# Substitutions in a nanobody against a Streptobacillus felis toxin-domain protein

A tyrosine on a loop of the target lay at the modelled binding site, alongside lysines, glutamates and several hydrophobic side chains. The target was the bacterial toxin 50 domain-containing protein of Streptobacillus felis, possibly a single domain of it, and the binder was a 119-residue nanobody. All structures and binding outcomes described here were computed, and none was measured in an assay.

Target sequence: MRELSKKEVKIKYSKNEFNKLQKLDNKTKIRKIESVDSLESAKKFFLERVRPETINKMENGAITGVGYNGETYTIRDYSKMGDQPVTIDINGNGFSNNKIKFIKK

Starting nanobody: QVQLVESGGGLVQAGGSLRLSCAASGSVNPFDRVGWYRQAPGKQRELVAAIIDESLTAYADSVKGRFTISRDNAKNTVYLQMNSLKPGDTAVYYCNLKQYRGGEYVEYWGQGTQVTVSS

Co-folded model of the target and the binder:
Amino acid sequence: MRELSKKEVKIKYSKNEFNKLQKLDNKTKIRKIESVDSLESAKKFFLERVRPETINKMENGAITGVGYNGETYTIRDYSKMGDQPVTIDINGNGFSNNKIKFIKK
Amino acid sequence: QVQLVESGGGLVQAGGSLRLSCAASGSVNPFDRVGWYRQAPGKQRELVAAIIDESLTAYADSVKGRFTISRDNAKNTVYLQMNSLKPGDTAVYYCNLKQYRGGEYVEYWGQGTQVTVSS
């Protein structure tokens, strides 16, 4: 009768999927994703994994959202990062301050 | 305290366009999260589009490529340009503003504006 909601590209992200990313500087909790447009890559990663209604901007400029498994994603304020890589922090649901750095190729 | 007033709703033929406006008054910051939600009869209110910051915008998949949210900070006004409208877009559209104040989020909602798309 009722079909599953048409949830576009909605990714349930896990620690196992995180662990498949390349390590940055041999650190197990910090991974990298390289792309031609690293900011757009970070935005896409975030939007695919968070429930849109949970997306908020904090006073410190960070943007947060809650994933489909309950973990919290935080994009650090990239308007003030200069040439620094965009960083997404992941916490909760098995994550403990895990980070993804989005590197421009 | 913030007040939101929507305008621009109405009746339109399928394939047509409408532009919704939401004028905000009160203590509004340029980086407050603003968005549009809609609610059709018998359905839950759903996100349509939101501006999270200057460069991050979220859209429901059902409106991607057809709707555009924008903001004019000088006028404290948020717009929703709706193109290629379909009967399924018929709903009451609500403007929403979220502010982070004192460790909590405070939400403000407009009264809503009816959009009706006829075939």

Numbering is sequential along each chain and follows no antibody scheme. Every substitution was made in the nanobody, and each mutant was compared with the parent sequence, meaning the best design up to that point.

## F31R

F31, in CDR1, rested against target K57. The F31R mutant looked like a wash in predicted binding. Its pose was uncertain, so the result only hinted that the aromatic ring was dispensable, and the parent was kept.

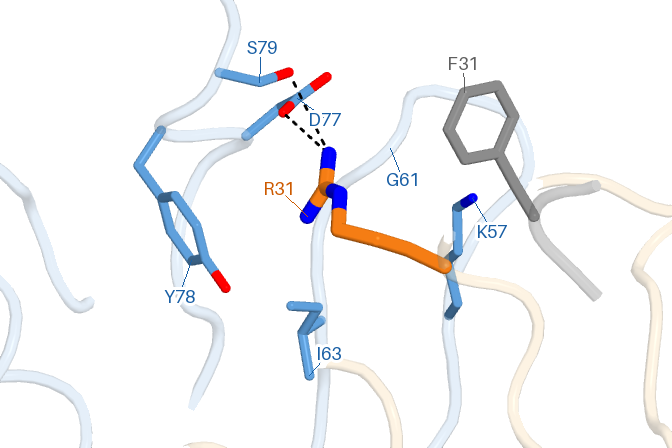
F31R near target K57, I63 and Y78, with the old side chain gray, the new one orange and target residues blue. Throughout, dashed lines are the polar contacts of just the one model drawn; some don't hold up in repeat predictions, and the text doesn't count them.

## D53E

D53, in CDR2, formed a hydrogen bond with target Y78. The sequence containing D53E was predicted to bind more loosely. No reliable pose emerged, but since the charge was preserved, the extra methylene may have misplaced the carboxylate.

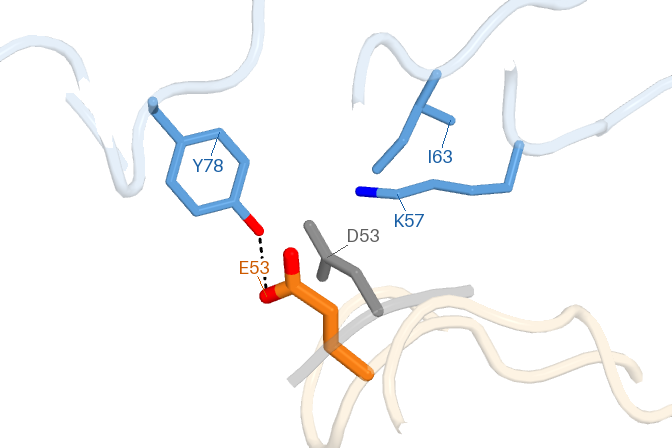
D53E with target K57, I63 and Y78.

## K98Y

K98, in CDR3, hydrogen-bonded to the backbone of target E53 and to target N56, against which it also lay. The K98Y variant was expected to bind more weakly than the parent. Its contacts were unresolved, though a rigid, neutral ring would plausibly struggle to replace a flexible, charged donor.

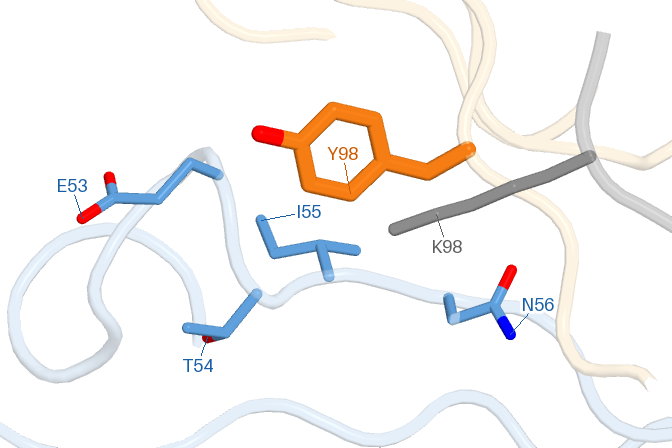
K98Y beside target E53, I55 and N56.

## D53Q, K98H, Y100N and G102H

D53 bonded to target Y78, and K98 to target E53 and N56. In CDR3, Y100 lay against target M58 and E59, while G102 grazed that glutamate. With these four substitutions, predicted binding suffered. The complex could not be modelled dependably, and no single change could be blamed.

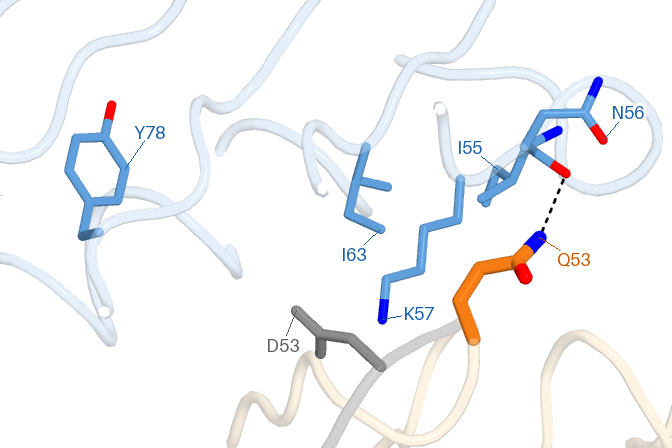
D53Q with target K57, I63 and Y78.

## F31S, I52F, K98L and R101L

F31 touched target K57, and I52, in CDR2, nestled against target I55 and I63. K98 held its two hydrogen bonds, and R101, in CDR3, brushed target E59. When the set was introduced, the computed complex was weaker. The pose was unclear, with crowding at position 52 and the lost donor at 98 both possible causes.

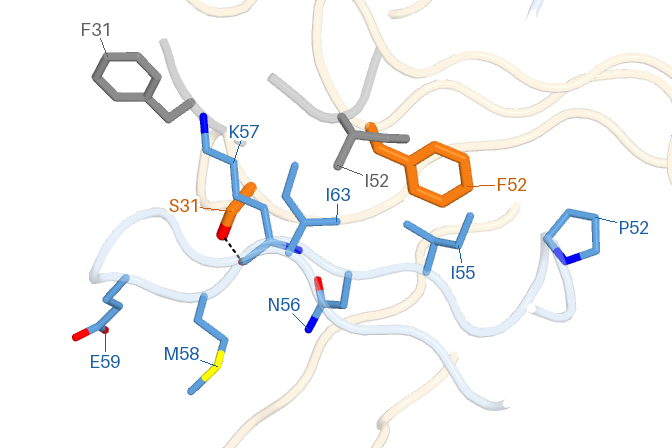
I52F and F31S near target I55, K57 and I63.

## K98V

K98 reached target N56 and the backbone of target E53. The K98V mutant looked like a step backward in the prediction. No trustworthy pose was found, but valine is short and has no side-chain donor, so both bonds were presumably lost.

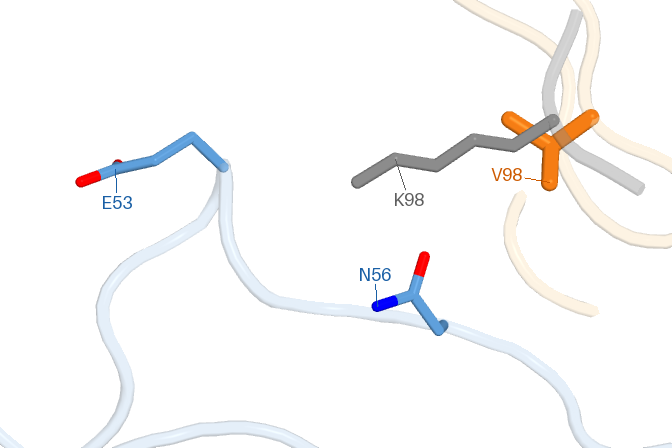
K98V, laid onto the parent's pose, with target E53 and N56.

## L56V

L56, in CDR2, sat against target K43 and L47, both helical, and strand residue I63. The sequence containing L56V was computed to bind more loosely. Its placement was uncertain, though valine may have been too short to span this largely hydrophobic patch.

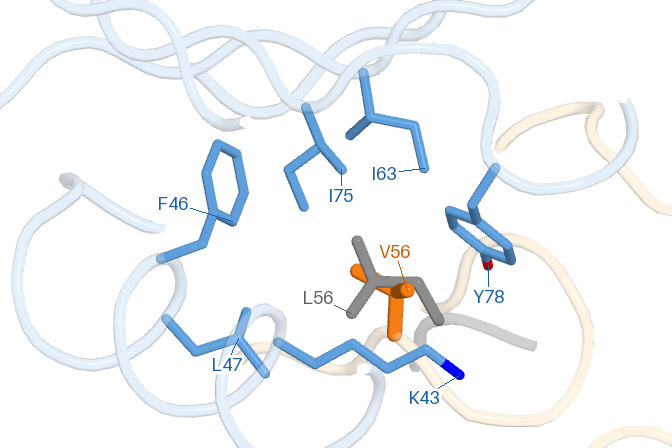
L56V among target K43, F46, L47 and I63.

## D53E, S55D, K98R and Y105F

In CDR2, D53 bonded to target Y78, and S55 made a backbone hydrogen bond with target K43. In CDR3, K98 bonded to target E53 and N56, and Y105 leaned on that asparagine. This variant was expected to bind more weakly than the parent. It gave no dependable contacts, but D53E had been unfavorable alone and might have accounted for the loss.

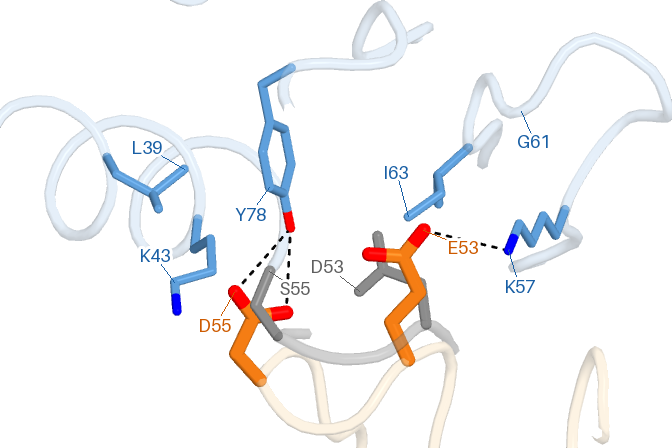
D53E and S55D near target K43, K57 and Y78.

## I52K, L56Y, A58V and Y100W

I52 contacted target I55 and I63, while L56 contacted target K43, L47 and I63. A58, also in CDR2, grazed target L47, and Y100 covered target M58 and E59. Predicted binding suffered with this combination. No clear pose resulted, although a charge and a bulky ring may both have fitted poorly on the hydrophobic patch.

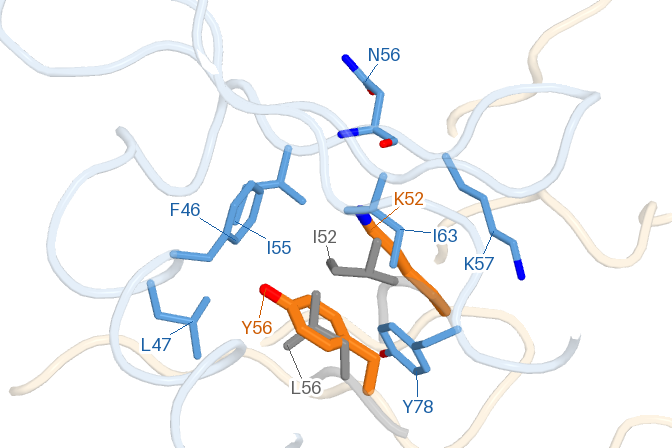
L56Y and I52K, laid onto the parent's pose, with target L47, I55 and I63.

## R101K

R101 made only a glancing contact with target E59. When R101K was introduced, the modelled complex was essentially no different in strength. The lysine had no persistent contact with the target, suggesting a peripheral position, and the parent was retained.

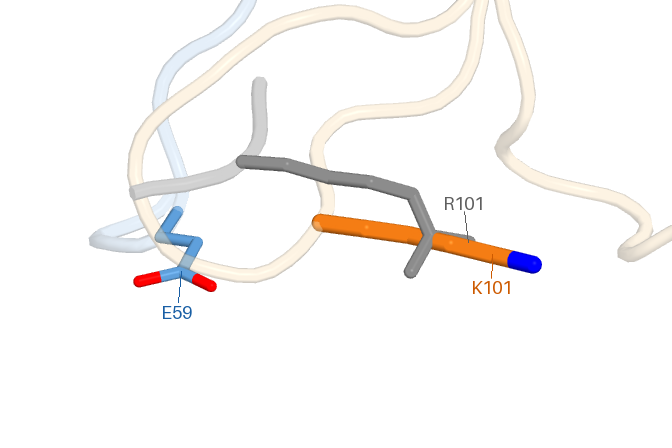
R101K and target E59.

## I52V

I52 lay against target I55 and I63. The I52V mutant looked roughly even with the parent in predicted binding. Valine kept target I63 and touched target K57 in place of I55, while the bond from nanobody D53 to target Y78 disappeared. A smaller branched side chain seemed tolerable, but it was not carried forward.

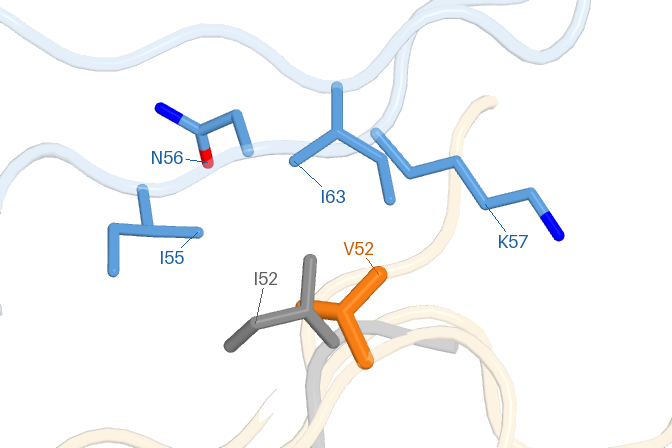
I52V with target I55, K57 and I63.

## D53S, L56N, Y100Q and G102L

D53 bonded to target Y78, L56 met target K43, L47 and I63, Y100 met target M58 and E59, and G102 skimmed the latter. The sequence containing all four substitutions was predicted to bind more loosely. Its pose was unresolved, though a polar amide in place of L56 was one plausible liability.

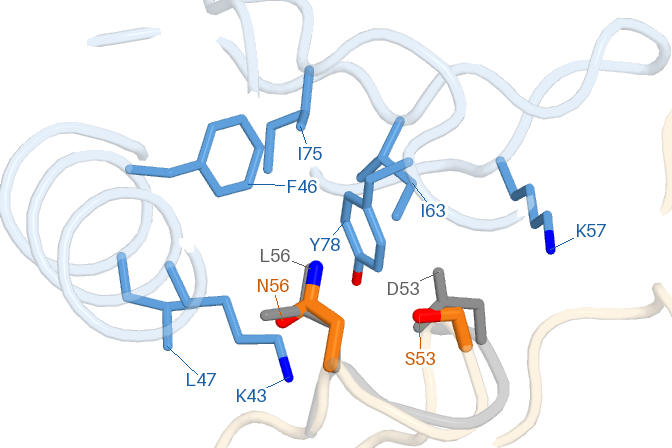
L56N and D53S, laid onto the parent's pose, with target K43, L47, I63 and Y78.

## I52Y

I52 occupied the space beside target I55 and I63. The I52Y variant was expected to bind more weakly than the parent. Without a reliable pose the cause was open, but the tolerance of valine suggested that the ring was too large.

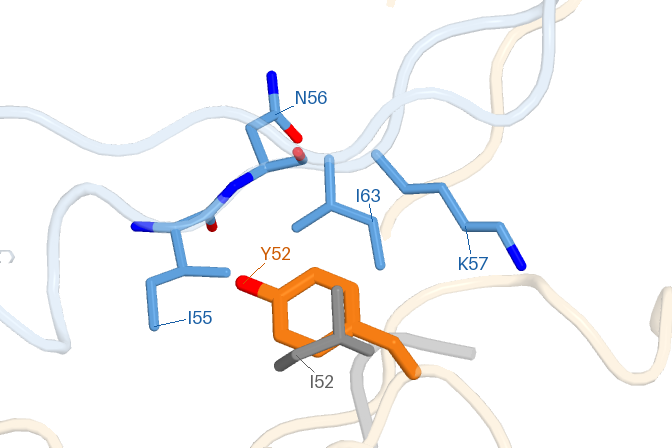
I52Y beside target I55, K57 and I63.

## D53M

The carboxylate-bearing D53 was hydrogen-bonded to target Y78. With D53M, computed binding suffered. The new contacts could not be established, but the result, like that of D53E, suggested a need for a short polar acid.

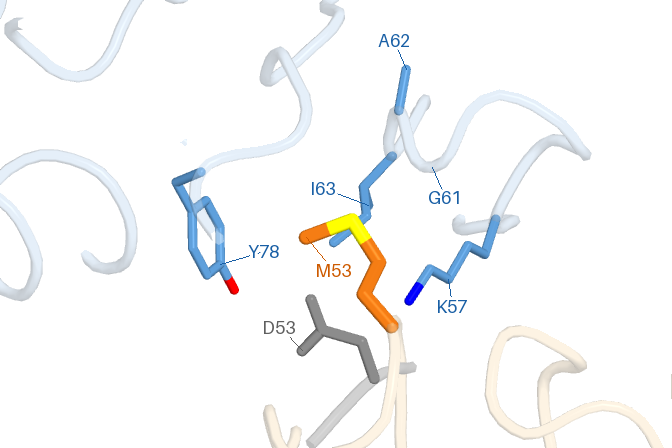
D53M, laid onto the parent's pose, with target K57, I63 and Y78.

## R33K

R33, in CDR1, donated a hydrogen bond to the backbone of target I55. When R33K was introduced, the predicted complex was tighter, and this mutant became the parent sequence. Lysine kept the bond. In the nanobody framework, L47 gained contact with target E53 and D61 formed a salt bridge with target K10, while F31 largely withdrew from target K57. The slimmer side chain may have let the nanobody settle differently.

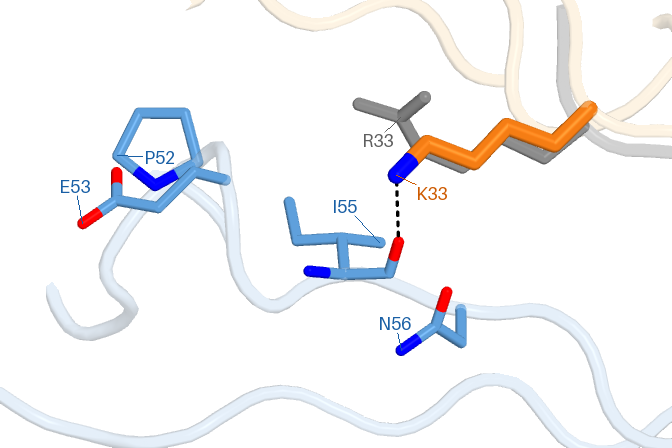
R33K with target P52, E53, I55 and N56.

## F31Y, I52H, L56F and G103R

In the new parent, F31 grazed target K57 and G103, in CDR3, grazed target E59. I52 lay on target I55 and I63, and L56 on target K43, L47 and I63. The mutant looked like a large step backward in predicted binding. No credible pose was obtained, but two rings side by side may have overfilled the patch around target I63.

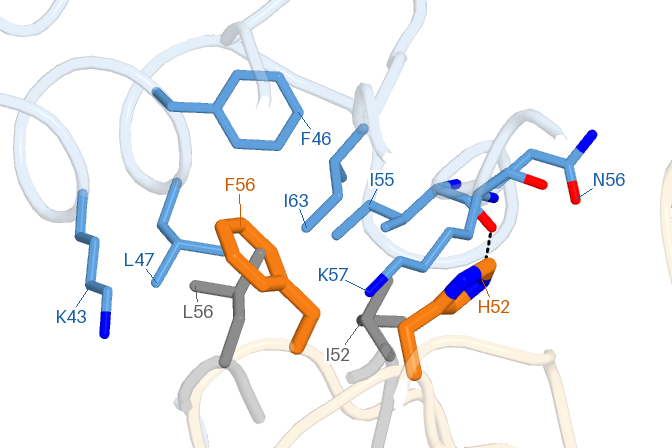
L56F and I52H among target F46, L47, I55 and I63.

## E54P, S55D, K98R and Y105F

E54, in CDR2, had no lasting target contact. S55 now bonded to both target K43 and Y78, K98 bonded to target N56, and Y105 rested on that asparagine. The sequence containing these substitutions was predicted to bind far more tightly, and all four were kept.

P54 lay against target Y78, while D55 kept the bond to that tyrosine and formed a salt bridge with target K43. R98 both bonded to and pressed against target N56, and F105 moved onto target M58. Elsewhere, nanobody D32 met target K57, D53 traded its packing on that lysine for a backbone hydrogen bond, and L56 reached target F46.

Proline may have stiffened CDR2 while the new acid complemented the target lysine. Three of these substitutions had appeared in the weaker mutant containing D53E, but that mutant also lacked R33K and E54P, so no single change could be credited.

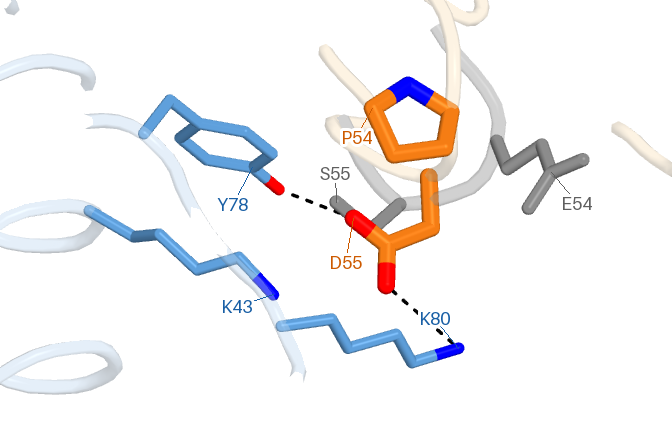
S55D and E54P with target K43, Y78 and K80.

## The resulting design and its interface

The best design overall carried R33K, E54P, S55D, K98R and Y105F. It was predicted to bind far better than the starting nanobody, with a confidently modelled interface.

Final nanobody: QVQLVESGGGLVQAGGSLRLSCAASGSVNPFDKVGWYRQAPGKQRELVAAIIDPDLTAYADSVKGRFTISRDNAKNTVYLQMNSLKPGDTAVYYCNLRQYRGGEFVEYWGQGTQVTVSS

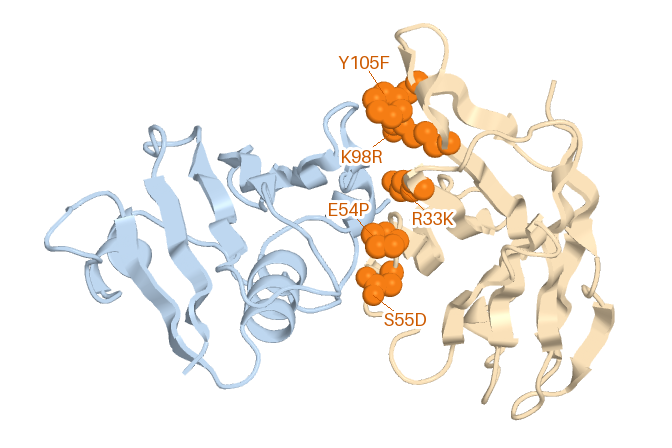
The whole final complex, with the target pale blue, the binder pale orange and side chains that differ from the start shown as orange spheres.

The predictions favored medium-sized aliphatic side chains on the target's hydrophobic patch: isoleucine or valine at nanobody position 52, near target I63, and leucine at 56, against target F46, L47 and I63. Beside these, the best model placed aspartates at 53 and 55, pairing with target K57 and K43, and proline at 54 against target Y78.

Long, basic donors were favored near target I55 and N56, with lysine at nanobody position 33 and lysine or arginine at 98. Aromatic residues at 100 and 105 covered target E59 and M58, although neither was tested alone, while positions 31 and 101 appeared more forgiving. The predictions argued against rings at 52, shortening L56, replacing D53, and putting an uncharged side chain at 98. Rings at 56 also appeared unfavorable, though only in combination with other changes.